Side-chain replacements in a minibinder against a RelE/ParE family toxin

The target is a type II toxin-antitoxin system toxin of the RelE/ParE family, from Chloroflexota. The binding site spans exposed β-strands and neighbouring helices, mixing hydrophobic and charged side chains.

Target sequence: MSYRVWIDPSAIAETKATPGNMRQLLKRAMKALATDPRPSDSKELDWPPERFQPRRVKIRNWRIIYAVDDADRWVWVLAVRKRPPYDYGDLAQLLRRIG

Starting binder, a helical protein of 93 residues: GEEEEEIRRLLLAFLDGFLAIFDRARDRRERSDGASPEEVIEAINRKLAGKPDFLRKLRRLLIDASDEVYEEYERVMDLLFDFSDEREERLRQ

Computed backbone of the complex, before any changes:
């Protein structure tokens, strides 16, 4: 069955700051995660295995950073970034927002 | 039921707080106050729930919510993306 998608308030604010028609493209990409949380243009982020698997999907020069919870069938959209900041400090902070 | 009514109440509070904070942040920016989107979002989290548990509670309730209630959440998200465009246009006058 499809997944449910939560969009963190910070990801909404970051999306609104994007230029041109990127808001619509990013919004559509976030919603599409409900039916395919692991699209072919997405990638696992380098993170220790745990319940929530952090991933990113690429939309032009932007990345949606999200986490997949297969147990509850839930997707947590955490951030929208033009370049991925993939040191563990930043990603750990984003993942703590899930709870 | 009572659980669904609670979710709807939380969603309305979330929407109202979000819109009010965005309107305030834009006023500050027009006055060169410089509040970042991240600062605005942090203020929303603080104000809507009065505590960090608000968003966690809403998310937990939505996990088991009916499709009808989850679709209400989706409509709130759509409003936030679309309304802000219209709101920004009016505020720019």
């Amino acid at each position: 069955m499809s997944y449910r998608v939560w969009i963190d308030p910070s990801a909404i604010a970051e999306t609104k700051a994007t230029p041109g028609n990127m808001r619509q493209l990013l919004k559509r990409a976030m919603k599409a995660l409900a039916t395919d949380p692991r699209p072919s243009d997405s990638k696992e982020l380098d993170w220790p295995p745990e319940r929530f698997q952090p991933r990113r999907v690429k939309i032009r020069n932007w990345r949606i950073i999200y986490a997949v919870d297969d147990a509850d069938r839930w997707v947590w959209v955490l951030a929208v970034r033009k370049r991925p900041p993939y040191d563990y400090g930043d990603l750990a902070q984003l993942l703590r927002r899930i709870g | 039921g009572e659980e669904e009514e609670e979710i709807r109440r939380l969603l309305l509070a979330f929407l109202d707080g979000f819109l009010a904070i965005f309107d305030r942040a834009r006023d500050r920016r027009e006055r060169s106050d410089g509040a970042s989107p991240e600062e605005v979002i942090e203020a929303i989290n603080r104000k809507l729930a009065g505590k960090p548990d608000f968003l966690r509670k809403l998310r937990r309730l939505l996990i088991d919510a009916s499709d009808e209630v989850y679709e209400e959440y989706e409509r709130v998200m759509d409003l936030l993306f679309d309304f802000s465009d219209e709101r920004e246009e009016r505020l720019r006058q």

All structures and binding outcomes here are computed predictions, with no experimental measurement behind them. Each step replaces one or more binder residues in the baseline, meaning the best design so far.

Step 1. P37→F + D67→Y + S84→E. Binder P37 rests on target A13, D67 forms a salt bridge with target R4, and S84 grazes target K16 and R23. Once this variant is adopted, the binder is predicted to bind far more loosely, so the baseline stays. No reliable pose emerges. Tyrosine cannot supply the charge that pairs with R4, but the other replacements may also contribute.

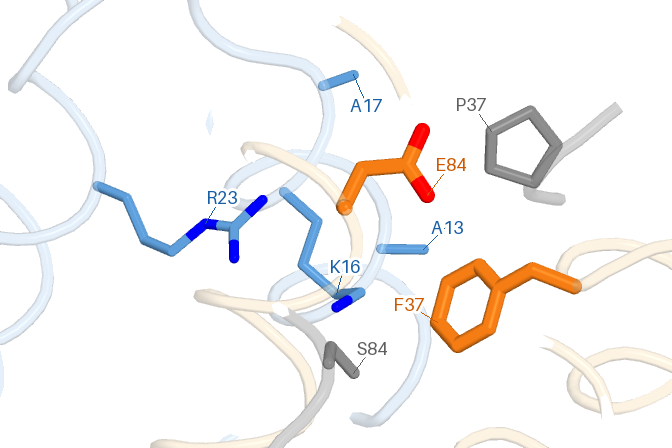
P37→F and S84→E laid onto the baseline pose near target A13, K16, A17 and R23, with old side chains gray, new ones orange and target residues blue. The close-ups each come from a single predicted structure, whose polar contacts are dashed; some don't hold up in repeat predictions, and the text doesn't count them.

Step 2. A65→K. This loop alanine hydrogen-bonds to target R4 through its backbone. Of the two designs, the better predicted binder is the baseline, which is kept. The variant has no dependable pose, perhaps because lysine brings a positive charge close to the arginine.

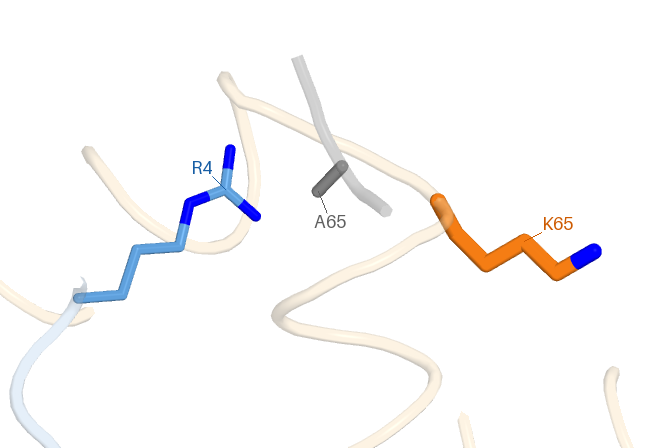
A65→K beside target R4.

Step 3. K57→R. The lysine makes no lasting contact with the target. The variant, set against the baseline, is predicted to be an equivalent binder and is not kept. Arginine makes no lasting contact either, and it preserves the charge, so there is little for the target to sense.

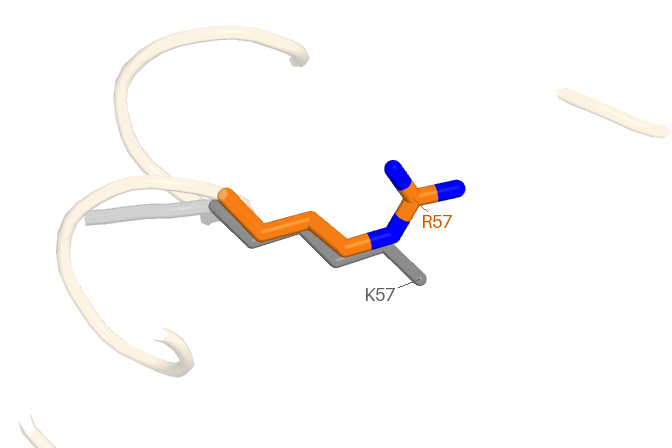
K57→R, with no target residue near enough to draw.

Step 4. L62→A. The leucine lies against target W6 and W74, and its backbone hydrogen-bonds to target R4. If this replacement is made, the binder is expected to bind worse, so leucine stays. The variant cannot be placed with confidence. Alanine probably lacks the hydrophobic bulk to cover the tryptophan rings.

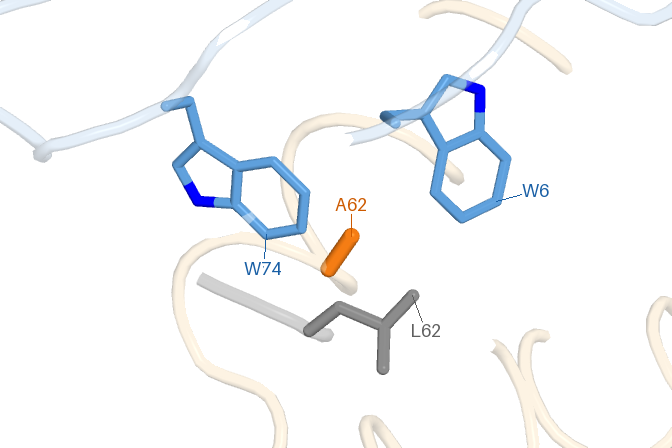
L62→A beside target W6 and W74.

Step 5. L62→Q + Y70→H. Besides the same leucine, this changes Y70, which packs against target R4 and W74 and hydrogen-bonds to the backbone of target V5. The predicted outcome is a loss of binding, and the pair is dropped. Again the pose is uncertain. Glutamine may be too polar for the tryptophans and histidine too short to stand in for tyrosine, though their effects cannot be separated.

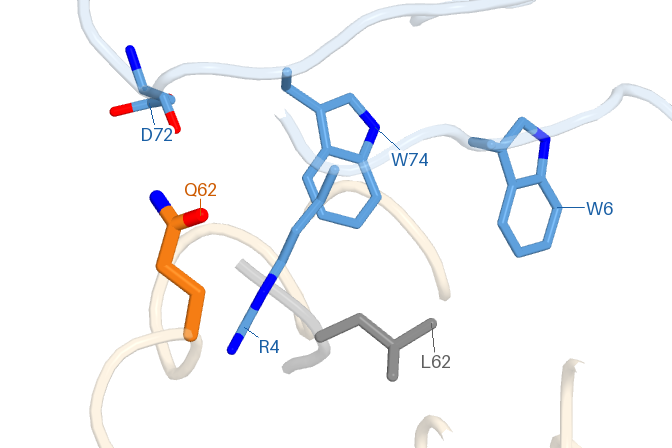
L62→Q laid onto the baseline pose near target R4, W6, D72 and W74.

Step 6. R59→I. The arginine lies along target W76 and I98 and hydrogen-bonds to the I98 backbone. With isoleucine in place, the binder is predicted to bind more loosely, and the baseline stands. No convincing pose is found. A short, branched, nonpolar side chain offers neither arginine's reach nor its hydrogen-bond donors, which may explain the loss.

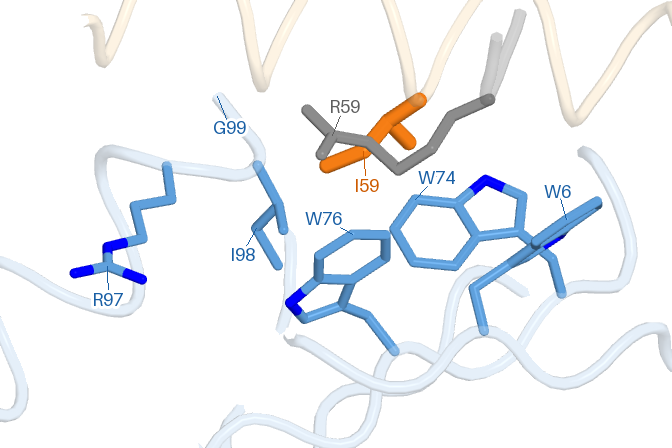
R59→I near target W6, W76, R97 and I98.

Step 7. F22→P + R59→Q + D85→E. Binder F22 leans on target K16, R59 reaches target W76 and I98, and D85 has no persistent partner. Between baseline and variant, neither is the better predicted binder, so the baseline remains. P22 loses touch with the target, and E85 only brushes target R23. Q59 packs against target W6 and W76 and hydrogen-bonds to the backbone of target R97, suggesting that a flexible polar side chain can do much of arginine's job.

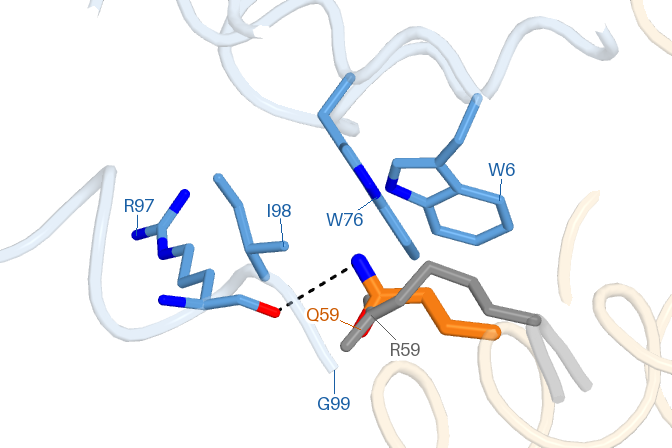
R59→Q near target W6, W76, R97 and I98.

Step 8. Y73→L. The tyrosine packs against target W6 and hydrogen-bonds to the backbone of target I7. Set against the baseline, the variant is a weaker binder in the prediction and is discarded. Leucine still meets W6, as binder M77 now does, but the hydrogen bond is gone. Binder F18 also loses target I12, and binder L55 loses target P9, so tyrosine may help seat the surrounding interface.

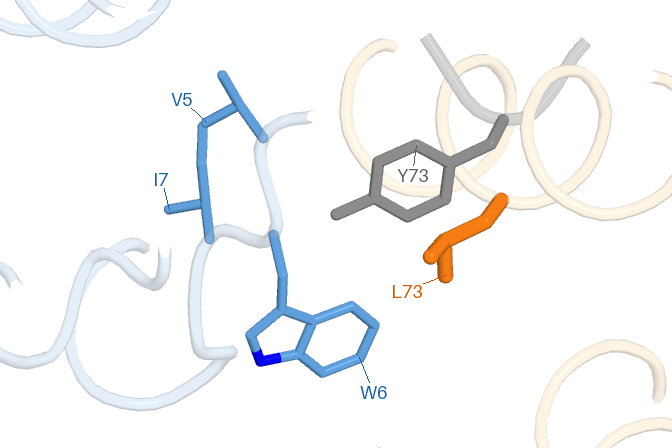
Y73→L beside target V5, W6 and I7.

Step 9. I63→V + M77→V. Binder I63 contacts target D72 and W74, with a backbone hydrogen bond to target R4, while M77 packs against target I12. If both replacements are made, the binder is expected to bind better, and this variant becomes the baseline. V63 keeps the packing without the hydrogen bond, and V77 merely skims target I7. Smaller side chains might let the surfaces settle together, but the contacts do not explain the gain.

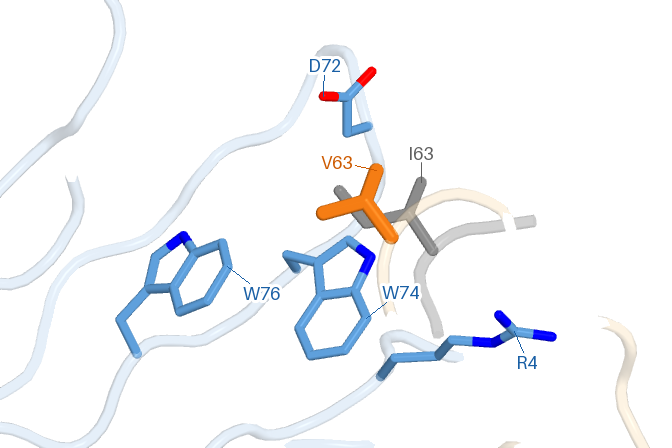
I63→V near target R4, D72, W74 and W76.

Step 10. L55→I + R59→V + F81→W. Binder L55 touches target P9, and R59 now contacts target W6, W76 and the R97 backbone. F81 sits among target I7, I12, T15 and K27, with a backbone hydrogen bond to target K16. The computed outcome is a large loss of binding, so none is kept. I55 trades P9 for R97, and V59 keeps the tryptophans but loses its hydrogen bond. W81 additionally reaches target M30 and hydrogen-bonds to the I12 backbone. Added contacts need not mean a better fit, although no single replacement can be blamed.

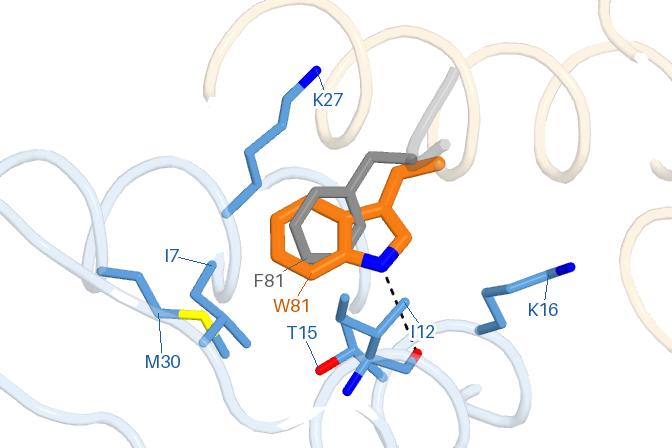
F81→W among target I7, I12, T15, K27 and M30.

Step 11. R56→K + Y70→V + D85→L. Binder R56 grazes target G99, Y70 engages target R4, V5 and W74, and D85 now forms a salt bridge with target R23. Once these are adopted, the binder is modelled as binding more loosely, so the baseline holds. K56 rests against G99, but V70 retains only R4 and L85 has no stable partner. The lost aromatic packing and polar bonds plausibly outweigh the new contact.

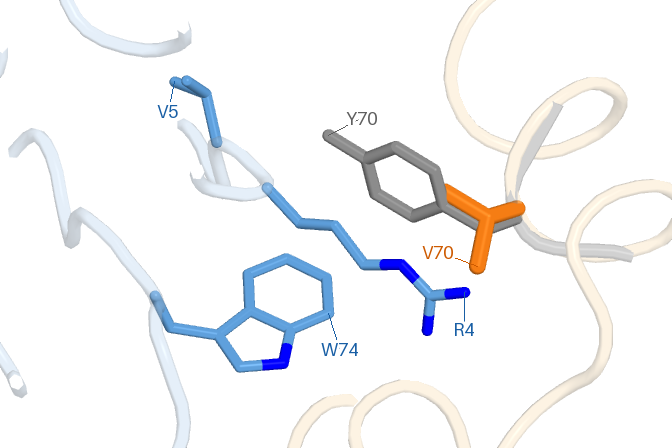
Y70→V beside target R4, V5 and W74.

Step 12. Y73→F. This removes only the hydroxyl from the tyrosine that contacts target W6 and the I7 backbone. Of the two, the better predicted binder is the baseline, so tyrosine is retained. Phenylalanine still packs against W6 but cannot hydrogen-bond to I7. Because the ring is unchanged, this is the clearest evidence that the hydrogen bond matters.

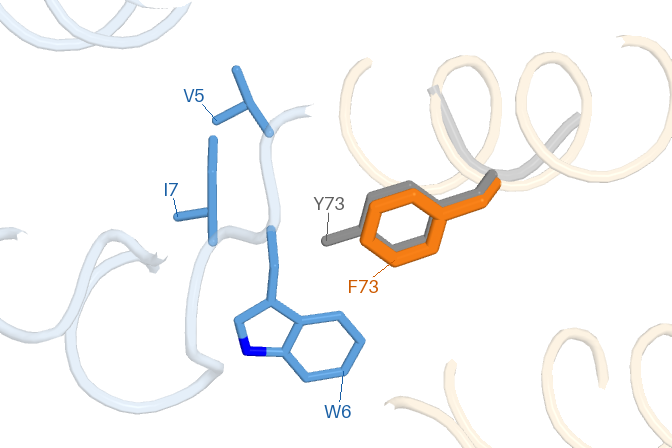
Y73→F beside target V5, W6 and I7.

Step 13. L48→F. The leucine has no sustained contact with the target. The variant, set against the baseline, is predicted to be a stronger binder and takes its place. F48 reaches target P9, and binder F14 gains a contact with target I12. Aromatic rings pack well against proline, and the larger side chain probably fills space that leucine leaves empty.

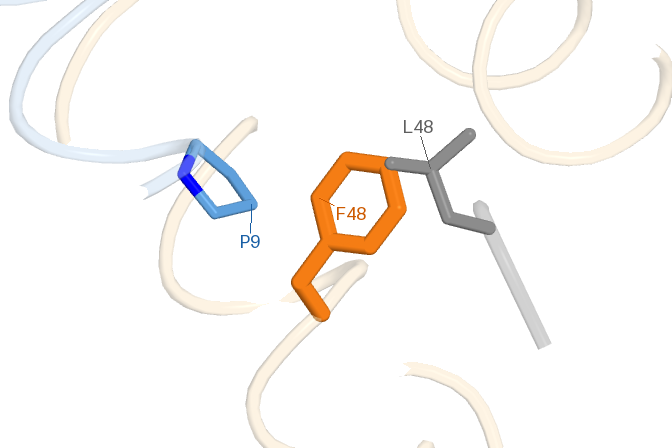
L48→F beside target P9, with the old binder laid onto the new pose.

Step 14. Y73→V. The tyrosine still links target W6 and the I7 backbone. If this replacement is made, the binder is expected to bind far worse, so it is set aside. Valine touches W6 but offers neither ring nor hydroxyl. Despite new contacts elsewhere, binder F14 loses target I12, while binder R59 leaves W6 and approaches the like-charged target R51. So small a side chain seems to unsettle its neighbours.

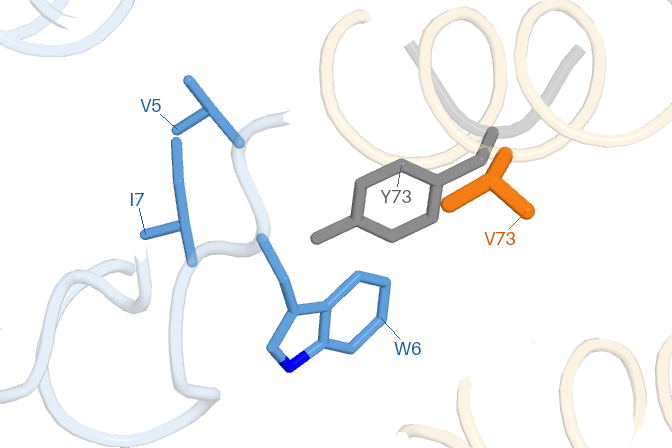
Y73→V beside target V5, W6 and I7.

Step 15. R59→L + Y73→H + S84→T. Binder R59 spans target W6, W76 and I98 and hydrogen-bonds to the R97 and I98 backbone. Y73 contacts target W6 and I7, and S84 hydrogen-bonds to target R23. The predicted outcome is a large loss of binding, leaving the baseline unchanged. L59 keeps only W6, and T84 disengages. The pose shifts, drawing binder L10 and L11 onto target P9 and pulling binder F18 and F22 off their partners. H73 still hydrogen-bonds to the I7 backbone, so that bond alone appears insufficient to hold the original arrangement.

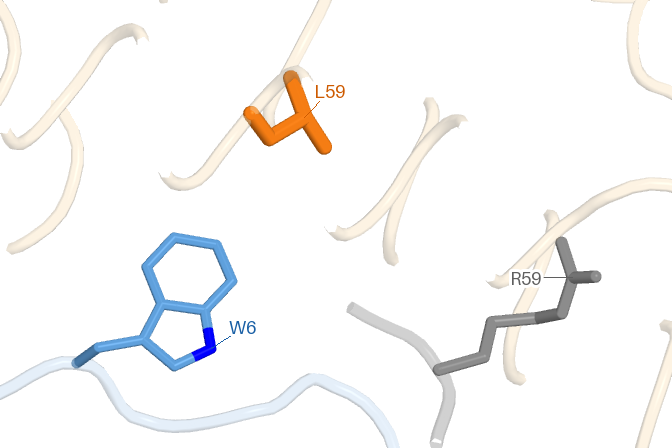
R59→L beside target W6, with the old binder laid onto the new pose.

Step 16. R56→Q. The arginine just brushes target G99, the last residue of the chain. With glutamine adopted, the binder is predicted to bind as before, and the baseline is retained. Q56 makes the same glancing contact, so the charge at this edge position seems to matter little.

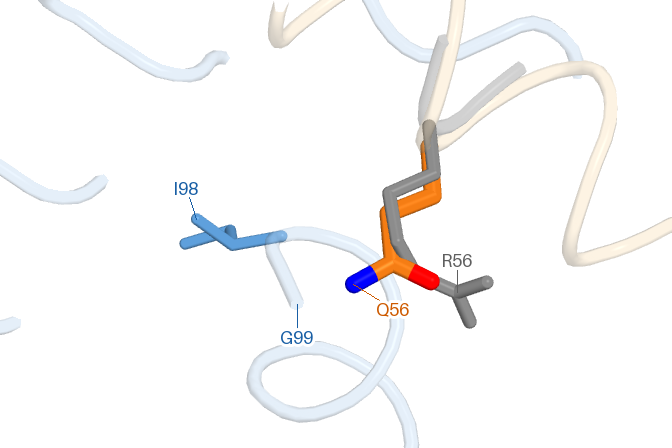
R56→Q near target I98 and G99.

Step 17. P37→L + Y70→N. Binder P37 now rests on target A17, while Y70 packs against target R4 and W74 and bonds to the V5 backbone. Of the two designs, the baseline is by far the better predicted binder and stays. L37 hardly reaches A17, and N70 keeps the packing partners but loses V5. Some contacts form elsewhere, yet binder L62 and A65 lose their backbone hydrogen bonds to R4. Tyrosine may organize this corner, although the proline replacement could share the blame.

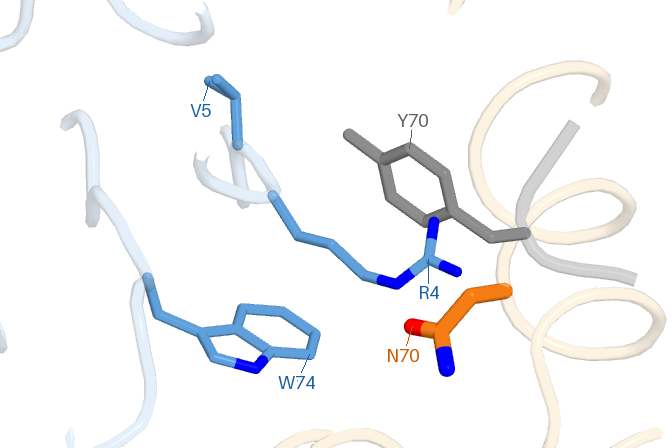
Y70→N beside target R4, V5 and W74.

Step 18. L79→A + F81→L + S84→D. Binder L79 has no regular target contact, and S84 hydrogen-bonds to target R23. F81 packs against target I7, I12, T15 and K27, with backbone hydrogen bonds to target K16 and R23. Set against the baseline, the variant is a stronger predicted binder and is carried forward. A79 remains uninvolved, L81 gives up I7 and K16, and D84 only grazes K16. Binder V77 gains target I12, while a few contacts elsewhere lapse. Leucine may fit more easily, and aspartate may suit the positive surroundings, but neither is tested alone.

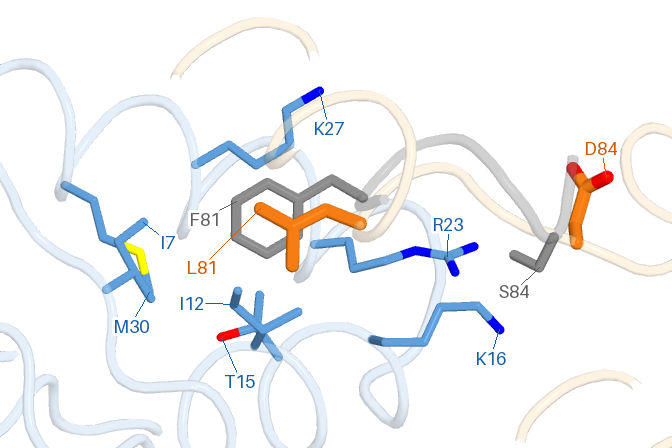
F81→L and S84→D near target I12, T15, K16, R23 and K27.

The best design carries L48→F + I63→V + M77→V + L79→A + F81→L + S84→D and is predicted to bind far better than the start, with a confidently modelled interface.

Final sequence: GEEEEEIRRLLLAFLDGFLAIFDRARDRRERSDGASPEEVIEAINRKFAGKPDFLRKLRRLLVDASDEVYEEYERVVDALLDFDDEREERLRQ

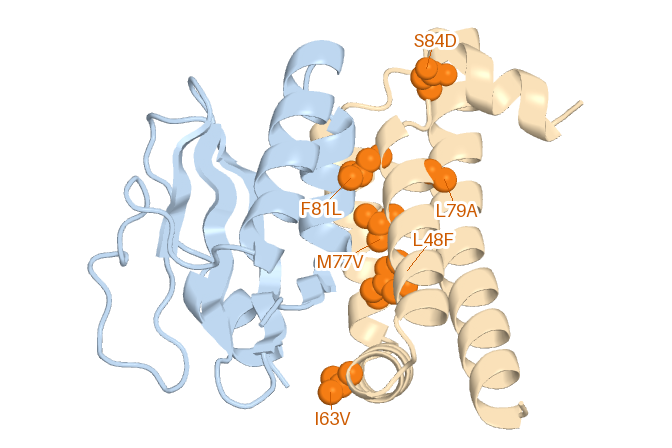
The whole final complex, with the target pale blue, the binder pale orange and side chains that differ from the start as orange spheres.

On the target's strands, the predictions favor hydrophobic cover for W6 and W74 together with hydrogen bonds to the exposed backbone. That means leucine at binder position 62 and tyrosines at 70 and 73, which bond to target V5 and I7. Position 59 appears to suit a long polar side chain, arginine or perhaps glutamine, lying across target W6 and W76. Target R4 is held by binder D67 and the backbone around positions 62 to 65.

On the target's helices, the predictions favor aromatic packing against P9 and I12, supplied by binder F14 and F18, with F48 added at P9. Moderate aliphatic side chains at 63, 77 and 81 belong to the best design, though only tested in combination. Binder D78 and D82 complement target K31 and K27, while the conservative changes at 56 and 57 make little predicted difference.

The predictions argue against lysine at 65, a smaller residue at 62, and loss of the hydroxyl at 73. Every variant that replaces Y70 or puts an aliphatic residue at 59 is also predicted to bind worse, although most carry other replacements too.